Researcher: What are we predicting from these sequences?

The target, an ArsR family transcriptional regulator from a Candidatus Bathyarchaeota archaeon: MNKLQEEDVLISIEDILSSRGRVRILKLLLEQEELNISAIMHKCALNYSAVVYHLGKLVEAGLVKEKRFGKIRIFKIDKNNPVNILLSRVFESLNRIDSSEYKVNDRY

The starting antibody Fv: VH: QVQLVQSGAEVKKPGASVKVSCKASGYTFTPSDIHWVRQAPGQGLEWMGWIYPEEGYTNYAQKFQGRVTMTRDTSISTAYMELSRLRSDDTAVYYCARYITIWSGGRFTLTVYWGQGTLVTVSS VL: DIQMTQSPSSLSASVGDRVTITCRASQSIDDILNWYQQKPGKAPKLLIYAASNLQSGVPSRFSGSGSGTDFTLTISSLQPEDFATYYCQQNYGIPGTFGQGTKVEIK

The predicted pose of the binder on its target:
């Protein structure tokens, strides 16, 4: 395979979900809609390089959009992307399970 | 080409404070973060903390929490690191490093510019 | 904190030798790992970023590999200017931590 045309590579859901840091950022943005880089670094406990790396992949996948105001970078969830709609429902369901402290298997 | 010039060497007594400056010269379009790293004589590199100058966000290694303050003045492209309540084991060369991280066209790139280092000697 | 364990701490080698240095992270850092070279009295120099990407101007005898927790720096044919101390650094979490370093000395 020739890798000279990286913009031709589609990013699959497996690629999106393969990193804990990337999933944390995506979940955060699905919950809060938009944030600047400092907020993402703080809330996800990730260094600037890691945040830029993961946001780059999310933007290329069409899940997140970047807005710039001078040197300030703001990242916003693309609410119209059907993958985001499905993932939002998944994360909401998982938060409900976590709030109920699902105990059957974890307490043995 | 970005060049980082740090303030000169300092000799301090225990209990004092030191403030090291790091001035960026040259031209850059990209956001960056400034890391501060020290190296005691004959020892390895020790990360102290960083500042994201665009928004002033800082984070410090726990070892230095409460003793270190990192600031910047974006109008003169200068970052500062101040370490208080100095001890003899704070004797080290203190480096600033500018990390320029870019995601463009599906590619992640990093460039790091280091200052020349500032020797801080703490002795009684 | 993410701890970086680098080995060996030192090694002796001759010009032309293949040198391998390893770095292990205490948790996954994806591939966000840097390799630096440092000569006495000088600031460190970035060789490799994101585990395997060679910085502009760095000779092709340097290469990096790995992801997750286990990373390797390789110098395929050691040159006289390569005798230095090498550090890995994760720039994934907060704080961004360094390995203890590997001193490469002339045999």
């Amino acid at each position: 395979m020739n890798k000279l045309q990286e913009e031709d590579v589609l990013i699959s859901i497996e690629d999106i979900l393969s990193s804990r840091g990337r999933v944390r950022i995506l979940k955060l943005l699905l919950e809060q809609e938009e944030l600047n880089i400092s907020a993402i670094m703080h809330k996800c406990a990730l260094n600037y390089s890691a945040v830029v790396y993961h946001l780059g992949k999310l933007v290329e996948a069409g899940l997140v959009k970047e807005k710039r105001f001078g040197k300030i970078r703001i990242f916003k969830i693309d609410k119209n992307n059907p993958v985001n709609i499905l993932l939002s429902r998944v994360f909401e369901s998982l938060n409900r399970i976590d709030s109920s402290e699902y105990k059957v298997n974890d307490r043995y | 080409q970005v060049q980082l010039v740090q303030s000169g060497a300092e000799v301090k007594k225990p209990g004092a404070s030191v403030k090291v400056s790091c001035k960026a010269s040259g031209y850059t379009f990209t956001p960056s973060d400034i890391h501060w790293v020290r190296q005691a004589p004959g020892q390895g590199l020790e990360w102290m903390g960083w500042i994201y100058p665009e928004e002033g966000y800082t984070n410090y290694a726990q070892k230095f929490q409460g003793r270190v303050t990192m600031t910047r003045d974006t109008s003169i492209s200068t970052a500062y690191m101040e370490l208080s309540r100095l001890r003899s084991d704070d004797t080290a060369v203190y480096y600033c490093a500018r990390y320029i991280t870019i995601w463009s066209g599906g590619r992640f790139t990093l460039t790091v510019y280091w200052g020349q280092g500032t020797l801080v000697t703490v002795s009684s | 904190d993410i701890q970086m364990t680098q080995s060996p701490s030192s090694l002796s080698a001759s010009v032309g030798d293949r040198v391998t240095i390893t770095c292990r992270a205490s948790q996954s850092i994806d591939d966000i790992l840097n390799w630096y070279q440092q000569k006495p009295g000088k600031a460190p120099k970035l060789l490799i970023y994101a585990a395997s990407n060679l910085q502009s101007g760095v000779p092709s005898r340097f290469s990096g590999s790995g992801s997750g927790t286990d990373f390797t720096l390789t110098i395929s044919s050691l040159q006289p200017e390569d005798f230095a101390t090498y550090y890995c650094q994760q720039n994934y979490g907060i704080p961004g931590t360094f390995g203890q370093g590997t001193k490469v000395e002339i045999k």

Modeller: A largely helical site, centred on target Asn47, Tyr48, Ser49 and Tyr53. All structures and outcomes here are computed, so experiments might disagree. Antibody residues carry VH or VL, numbered sequentially along each chain; unlabelled residues are the target's. Each variant is compared with the template, the best design so far.

Researcher: VH Asp33 touches Tyr48, VH Tyr57 hydrogen-bonds to His42, and VL Tyr92 to the Gly21 backbone. What do VH Asp33 to Ser, VH Tyr57 to Asn and VL Tyr92 to Phe do to the complex?

Modeller: They greatly weaken it, by prediction. No reliable pose emerges, so the cause stays open.

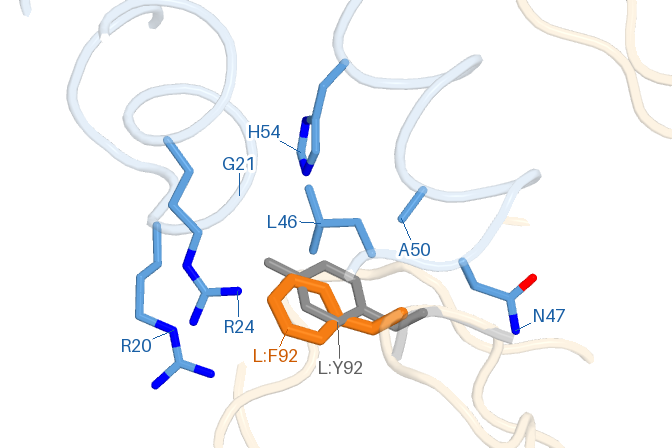
VL Tyr92 to Phe near Gly21, Leu46 and Asn47, with the old side chain gray, the new orange and target residues blue. In every panel, a dashed line is a polar contact in that particular model; the discussion ignores those that don't recur across predictions.

Researcher: In CDR-H2, VH Tyr57 also lies against Ser38 and Met41. Say whether VH Tyr57 to Trp raises binding.

Modeller: It doesn't; predicted binding falls. Tryptophan keeps the packing but loses the His42 hydrogen bond, which may explain the decline, though neighbouring contacts also shift.

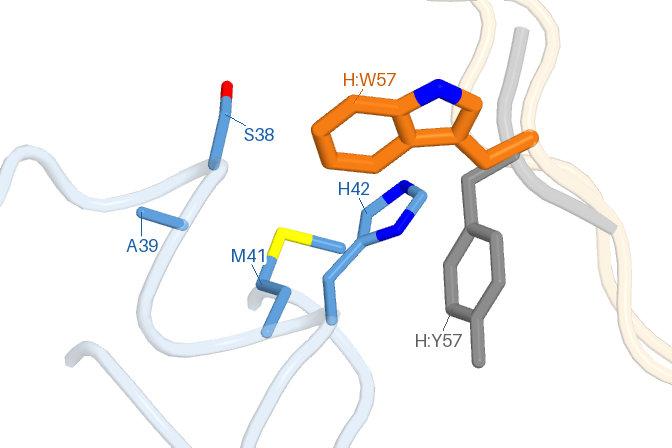
VH Tyr57 to Trp near Ser38, Met41 and His42, with the old binder laid onto the new pose.

Researcher: Nearby, VH Trp50 rests on Met41. Is VH Trp50 to His favourable?

Modeller: Yes, it is predicted favourable and enters the template. Histidine only grazes Met41, while VH Tyr57 gains a hydrogen bond to the His42 backbone. Perhaps the smaller ring lets the loop settle.

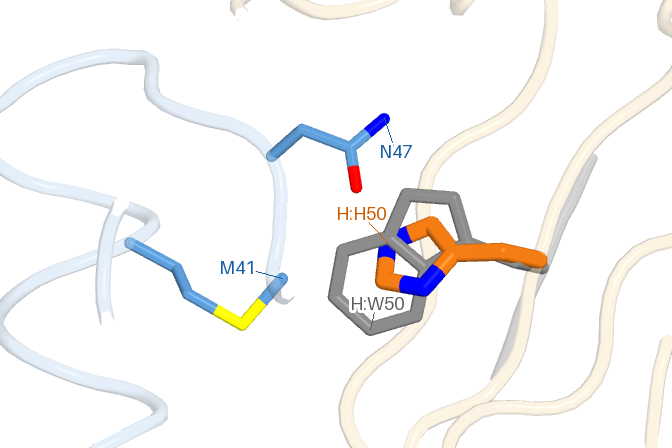
VH Trp50 to His beside Met41 and Asn47.

Researcher: VH Thr101 in CDR-H3 contacts Tyr48 and Val52, VL Asp30 in CDR-L1 bonds to Ser19 and His54, and VL Pro95 has no lasting contact. Is VH Thr101 to Leu with VL Asp30 to Gly and VL Pro95 to Thr worth pursuing?

Modeller: No, it is predicted to bind far worse, without a dependable pose. Lost polar groups or altered loop shapes could be responsible.

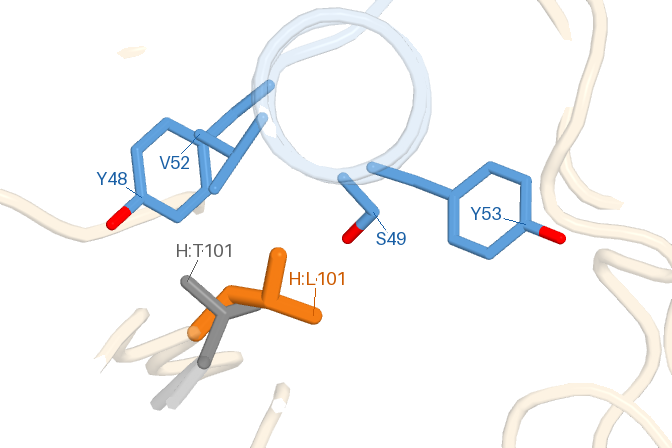
VH Thr101 to Leu near Tyr48, Ser49 and Val52.

Researcher: VH Asp33, VH Tyr52 and VH Thr101 surround Tyr48, while VH Glu55 bonds to Asn36 and Ser38. I can only fund improvements. Does combining VH Asp33 to Leu, VH Tyr52 to Asp, VH Glu55 to Phe and VH Thr101 to Ile qualify?

Modeller: It doesn't; modelled binding drops sharply. Leucine and isoleucine still reach Tyr48, but aspartate loses contact and phenylalanine retains only Ile72. Disengaging CDR-H2 is a plausible cause.

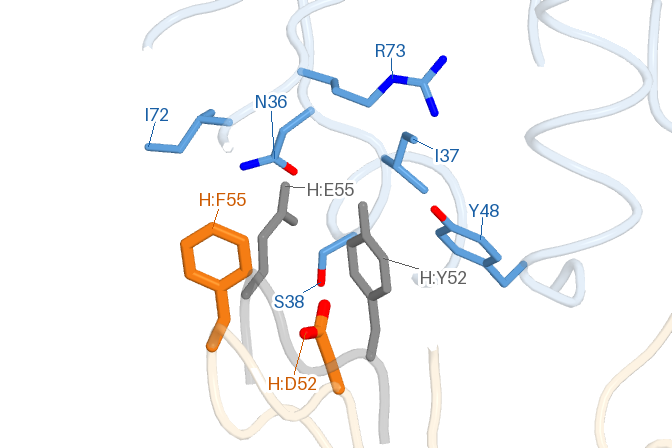
VH Glu55 to Phe and VH Tyr52 to Asp near Asn36, Ser38, Tyr48 and Ile72.

Researcher: VH Asp33 meets Tyr48, VH Phe108 covers Val52 and Tyr53, and VL Tyr92 covers Leu46 and Ala50. With VH Asp33 to Trp, VH Phe108 to Leu and VL Tyr92 to Ser, should we expect improvement?

Modeller: No, expect no meaningful change. Tryptophan adds Met41, leucine keeps both partners, and serine retains only the backbone bond to Asn47. Gains and losses may cancel.

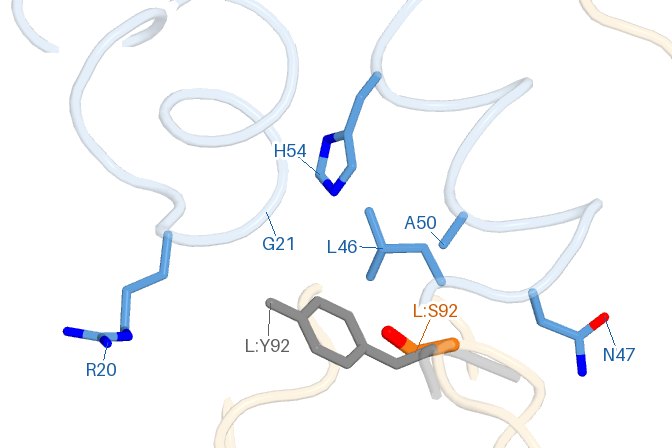
VL Tyr92 to Ser near Leu46, Asn47 and Ala50.

Researcher: VH Tyr52 touches Ile37 and Tyr48, VH Gly105 has no regular partner, VL Asp31 bonds to Tyr53, and VL Gly93 to Asn47. What do VH Tyr52 to Ile, VH Gly105 to Asn, VL Asp31 to Trp and VL Gly93 to Leu do to the complex?

Modeller: Nothing notable is predicted. Isoleucine meets Met41 and Tyr48, asparagine stays free, and tryptophan skims Tyr53. The Asn47 bond survives, presumably because it uses the antibody's backbone.

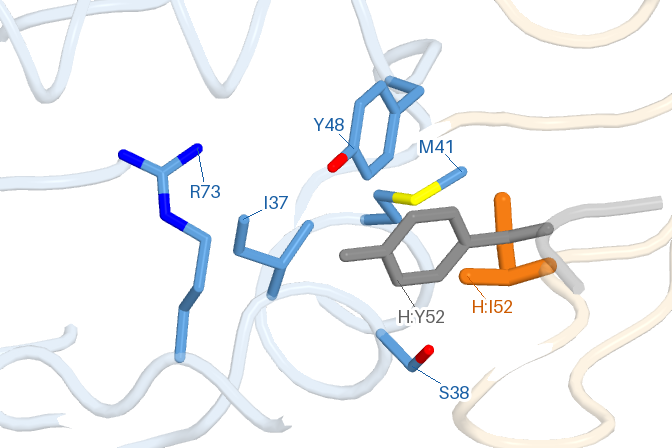
VH Tyr52 to Ile near Ile37, Met41 and Tyr48.

Researcher: With those template contacts unchanged, say whether VH Tyr52 to His, VH Phe108 to Leu and VL Gly93 to Ser raise binding.

Modeller: They don't; they lower predicted binding. Leucine and serine preserve their contacts, but histidine loses Ile37 and VH Glu55 loosens around Asn36 and Ser38, suggesting that CDR-H2 sits less well.

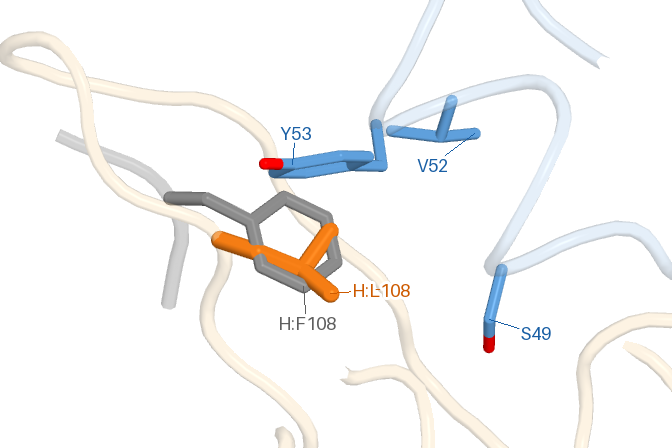
VH Phe108 to Leu beside Val52 and Tyr53.

Researcher: VH Ser32 brushes Tyr48, VL Gly96 brushes Asn47, and VL Asp30 bonds to Ser19 and His54. Are VH Ser32 to Gly, VL Asp30 to Glu and VL Gly96 to Thr favourable together?

Modeller: Yes, favourable in the prediction, and all join the template. Glutamate bonds to Ser19 and leans on His54, while the other two remain marginal contacts. VL Tyr92 gains a His54 hydrogen bond, which might help, though VL Asp31 loses its bond to Tyr53.

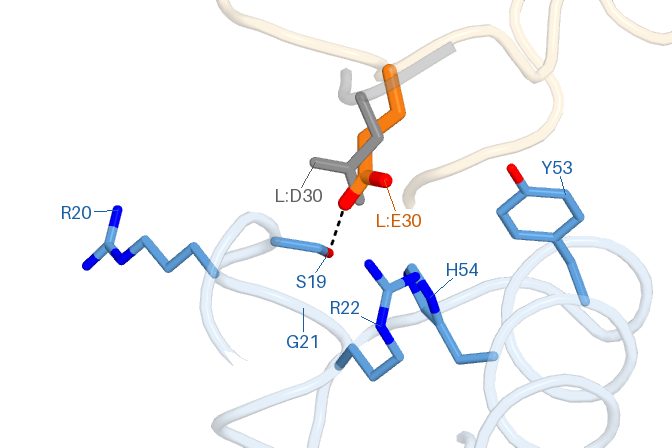
VL Asp30 to Glu near Ser19 and His54.

Researcher: VH Trp103 in CDR-H3 spans Tyr53, Gly56, Lys57 and Glu60. Is VH Trp103 to Phe worth pursuing?

Modeller: Not for predicted binding, which is about unchanged. Phenylalanine keeps only Tyr53 and Gly56, suggesting that an aromatic ring over those two suffices.

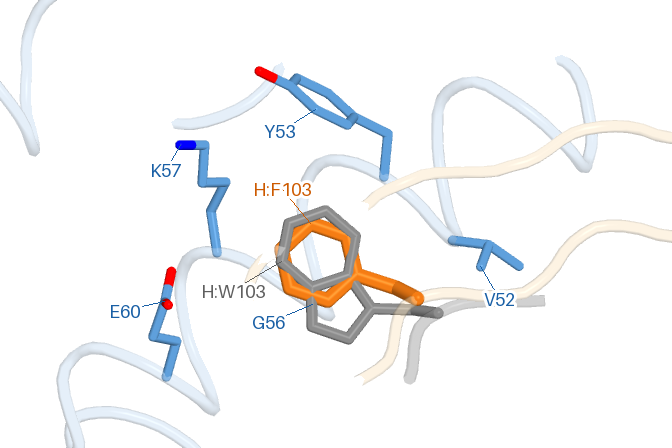
VH Trp103 to Phe near Tyr53, Gly56, Lys57 and Glu60.

Researcher: VH His50 grazes Met41 and Asn47, VH Glu55 bonds to Asn36 and Ser38, and VH Phe108 meets Ser49 and Tyr53. Do VH His50 to Leu, VH Glu55 to Met and VH Phe108 to Ser qualify for my budget?

Modeller: They don't; computed binding goes down. Methionine touches Ser38 and Ile72 without hydrogen bonds, serine scarcely reaches Tyr53, and leucine skims Asn47. VH Tyr57 also loses its His42 bond. Both polar and packing losses probably contribute.

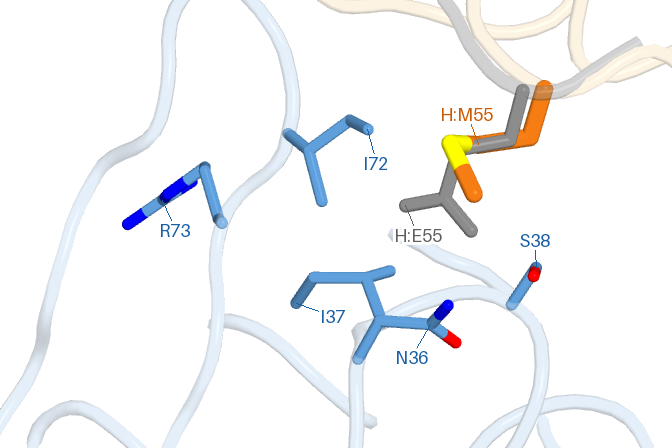
VH Glu55 to Met near Asn36, Ser38 and Ile72.

Researcher: VL Glu30 bonds to Ser19 and rests on His54. Should we expect improvement from reverting VL Glu30 to Asp?

Modeller: No, expect much the same. Aspartate hydrogen-bonds to both. Either acid seems adequate, so the earlier gain probably wasn't due to glutamate alone. The template keeps it.

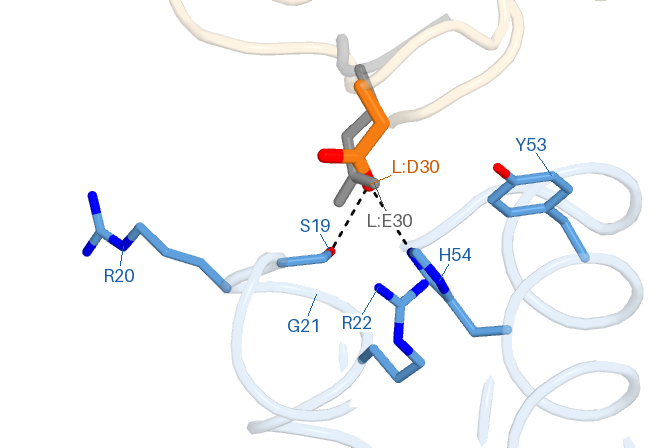
VL Glu30 to Asp near Ser19 and His54.

Researcher: VH Phe29 in CDR-H1 has no stable contact, and VH Thr101 bonds to Ser49. In CDR-L3, VL Asn91 bonds to Asn47 and Ser49, and VL Tyr92 to His54. What do VH Phe29 to Ser, VH Thr101 to Pro, VL Asn91 to Asp and VL Tyr92 to Phe do to the complex?

Modeller: They are predicted to strengthen it, and all are carried forward. Serine brushes Lys71, proline fits against Tyr48, Ser49 and Val52, aspartate bonds to Ser49, and phenylalanine keeps Leu46 and the Asn47 backbone bond. VL Glu30 gains a bond to the Gly21 backbone. With several hydrogen bonds lost, contacts don't readily explain the gain; proline might stiffen CDR-H3.

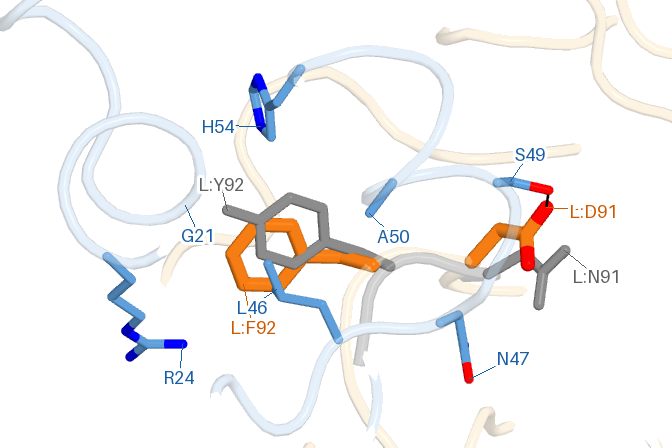
VL Tyr92 to Phe and VL Asn91 to Asp near Leu46, Asn47 and Ser49.

Researcher: VH Pro101 sits on Val52, which VH Ile102 grazes; VH Trp103 spans Tyr53 to Glu60; VL Glu30 bonds to Ser19, Gly21 and His54. Say whether VH Pro101 to Phe, VH Ile102 to Thr, VH Trp103 to Leu and VL Glu30 to Asp raise binding.

Modeller: They don't; predicted binding falls steeply. Phenylalanine and threonine miss Val52, and leucine leaves Tyr53, Lys57 and Glu60 for Val52, Leu55 and Phe75. Aspartate still bonds to His54 and is neutral alone in the earlier template, so the reshaped CDR-H3 is the likelier cause.

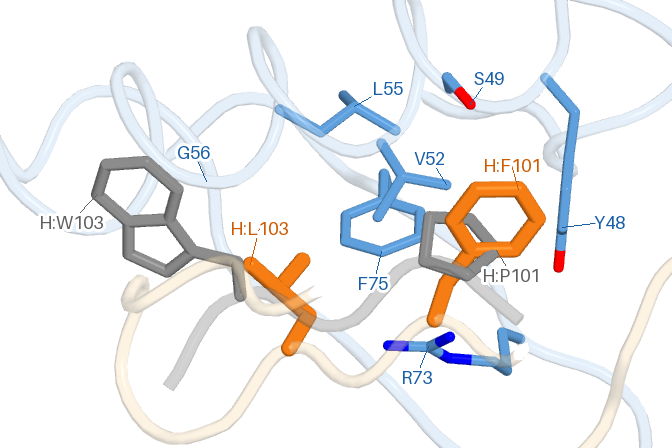
VH Trp103 to Leu and VH Pro101 to Phe near Tyr48, Val52, Leu55 and Phe75.

Researcher: VH Glu55 bonds to Asn36 and Ser38, VL Asp31 skims Tyr53, VL Ile32 touches Ala50, and VL Asp91 bonds to Ser49. Are VH Glu55 to Leu, VL Asp31 to Asn, VL Ile32 to Val and VL Asp91 to Glu favourable?

Modeller: No, they are predicted unfavourable. Valine and glutamate keep their partners, asparagine has none, and leucine cannot supply the Asn36 and Ser38 hydrogen bonds. That loss probably matters, although VH Glu54 partly fills in.

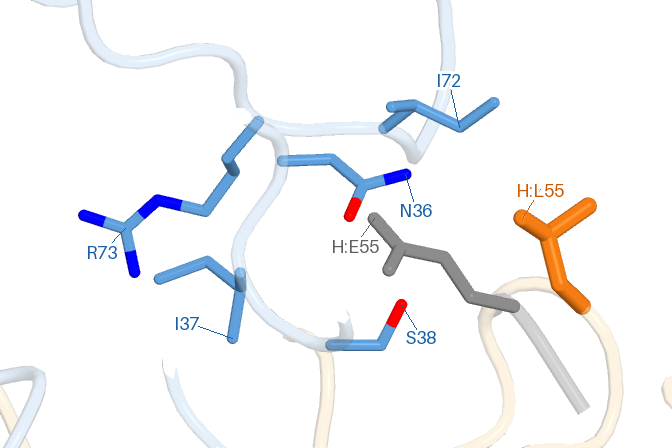
VH Glu55 to Leu near Asn36 and Ser38.

Researcher: Which design is best overall?

Modeller: The current template, predicted to bind far better than the start, with a confidently modelled interface. It carries VH Ser29, Gly32, His50 and Pro101, and VL Glu30, Asp91, Phe92 and Thr96.

Its sequence: VH: QVQLVQSGAEVKKPGASVKVSCKASGYTSTPGDIHWVRQAPGQGLEWMGHIYPEEGYTNYAQKFQGRVTMTRDTSISTAYMELSRLRSDDTAVYYCARYIPIWSGGRFTLTVYWGQGTLVTVSS VL: DIQMTQSPSSLSASVGDRVTITCRASQSIEDILNWYQQKPGKAPKLLIYAASNLQSGVPSRFSGSGSGTDFTLTISSLQPEDFATYYCQQDFGIPTTFGQGTKVEIK

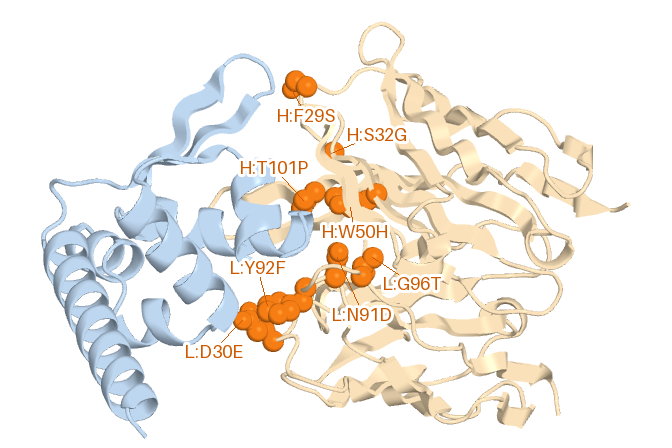
The final complex, target pale blue and binder pale orange, with changed side chains as orange spheres.

Researcher: What does this target want from a binder?

Modeller: In VH, the predictions favour hydrogen-bonding side chains in CDR-H2: VH Glu55 for Asn36 and Ser38, and VH Tyr57 for His42. They prefer histidine over tryptophan at VH 50, hydrophobic bulk at VH 52 and compact VH Pro101 against Tyr48, and an aromatic at VH 103 over Tyr53 and Gly56.

In VL, they favour an acid at VL 30 near Ser19 and His54, a polar VL 91 for Ser49, and the backbone of VL 92 and 93 against Asn47.

They discourage hydrophobic replacements for VH Glu55, tryptophan at VH 57 and large side chains at VH 101. Most of these preferences are inferred from combined swaps, so they remain tentative.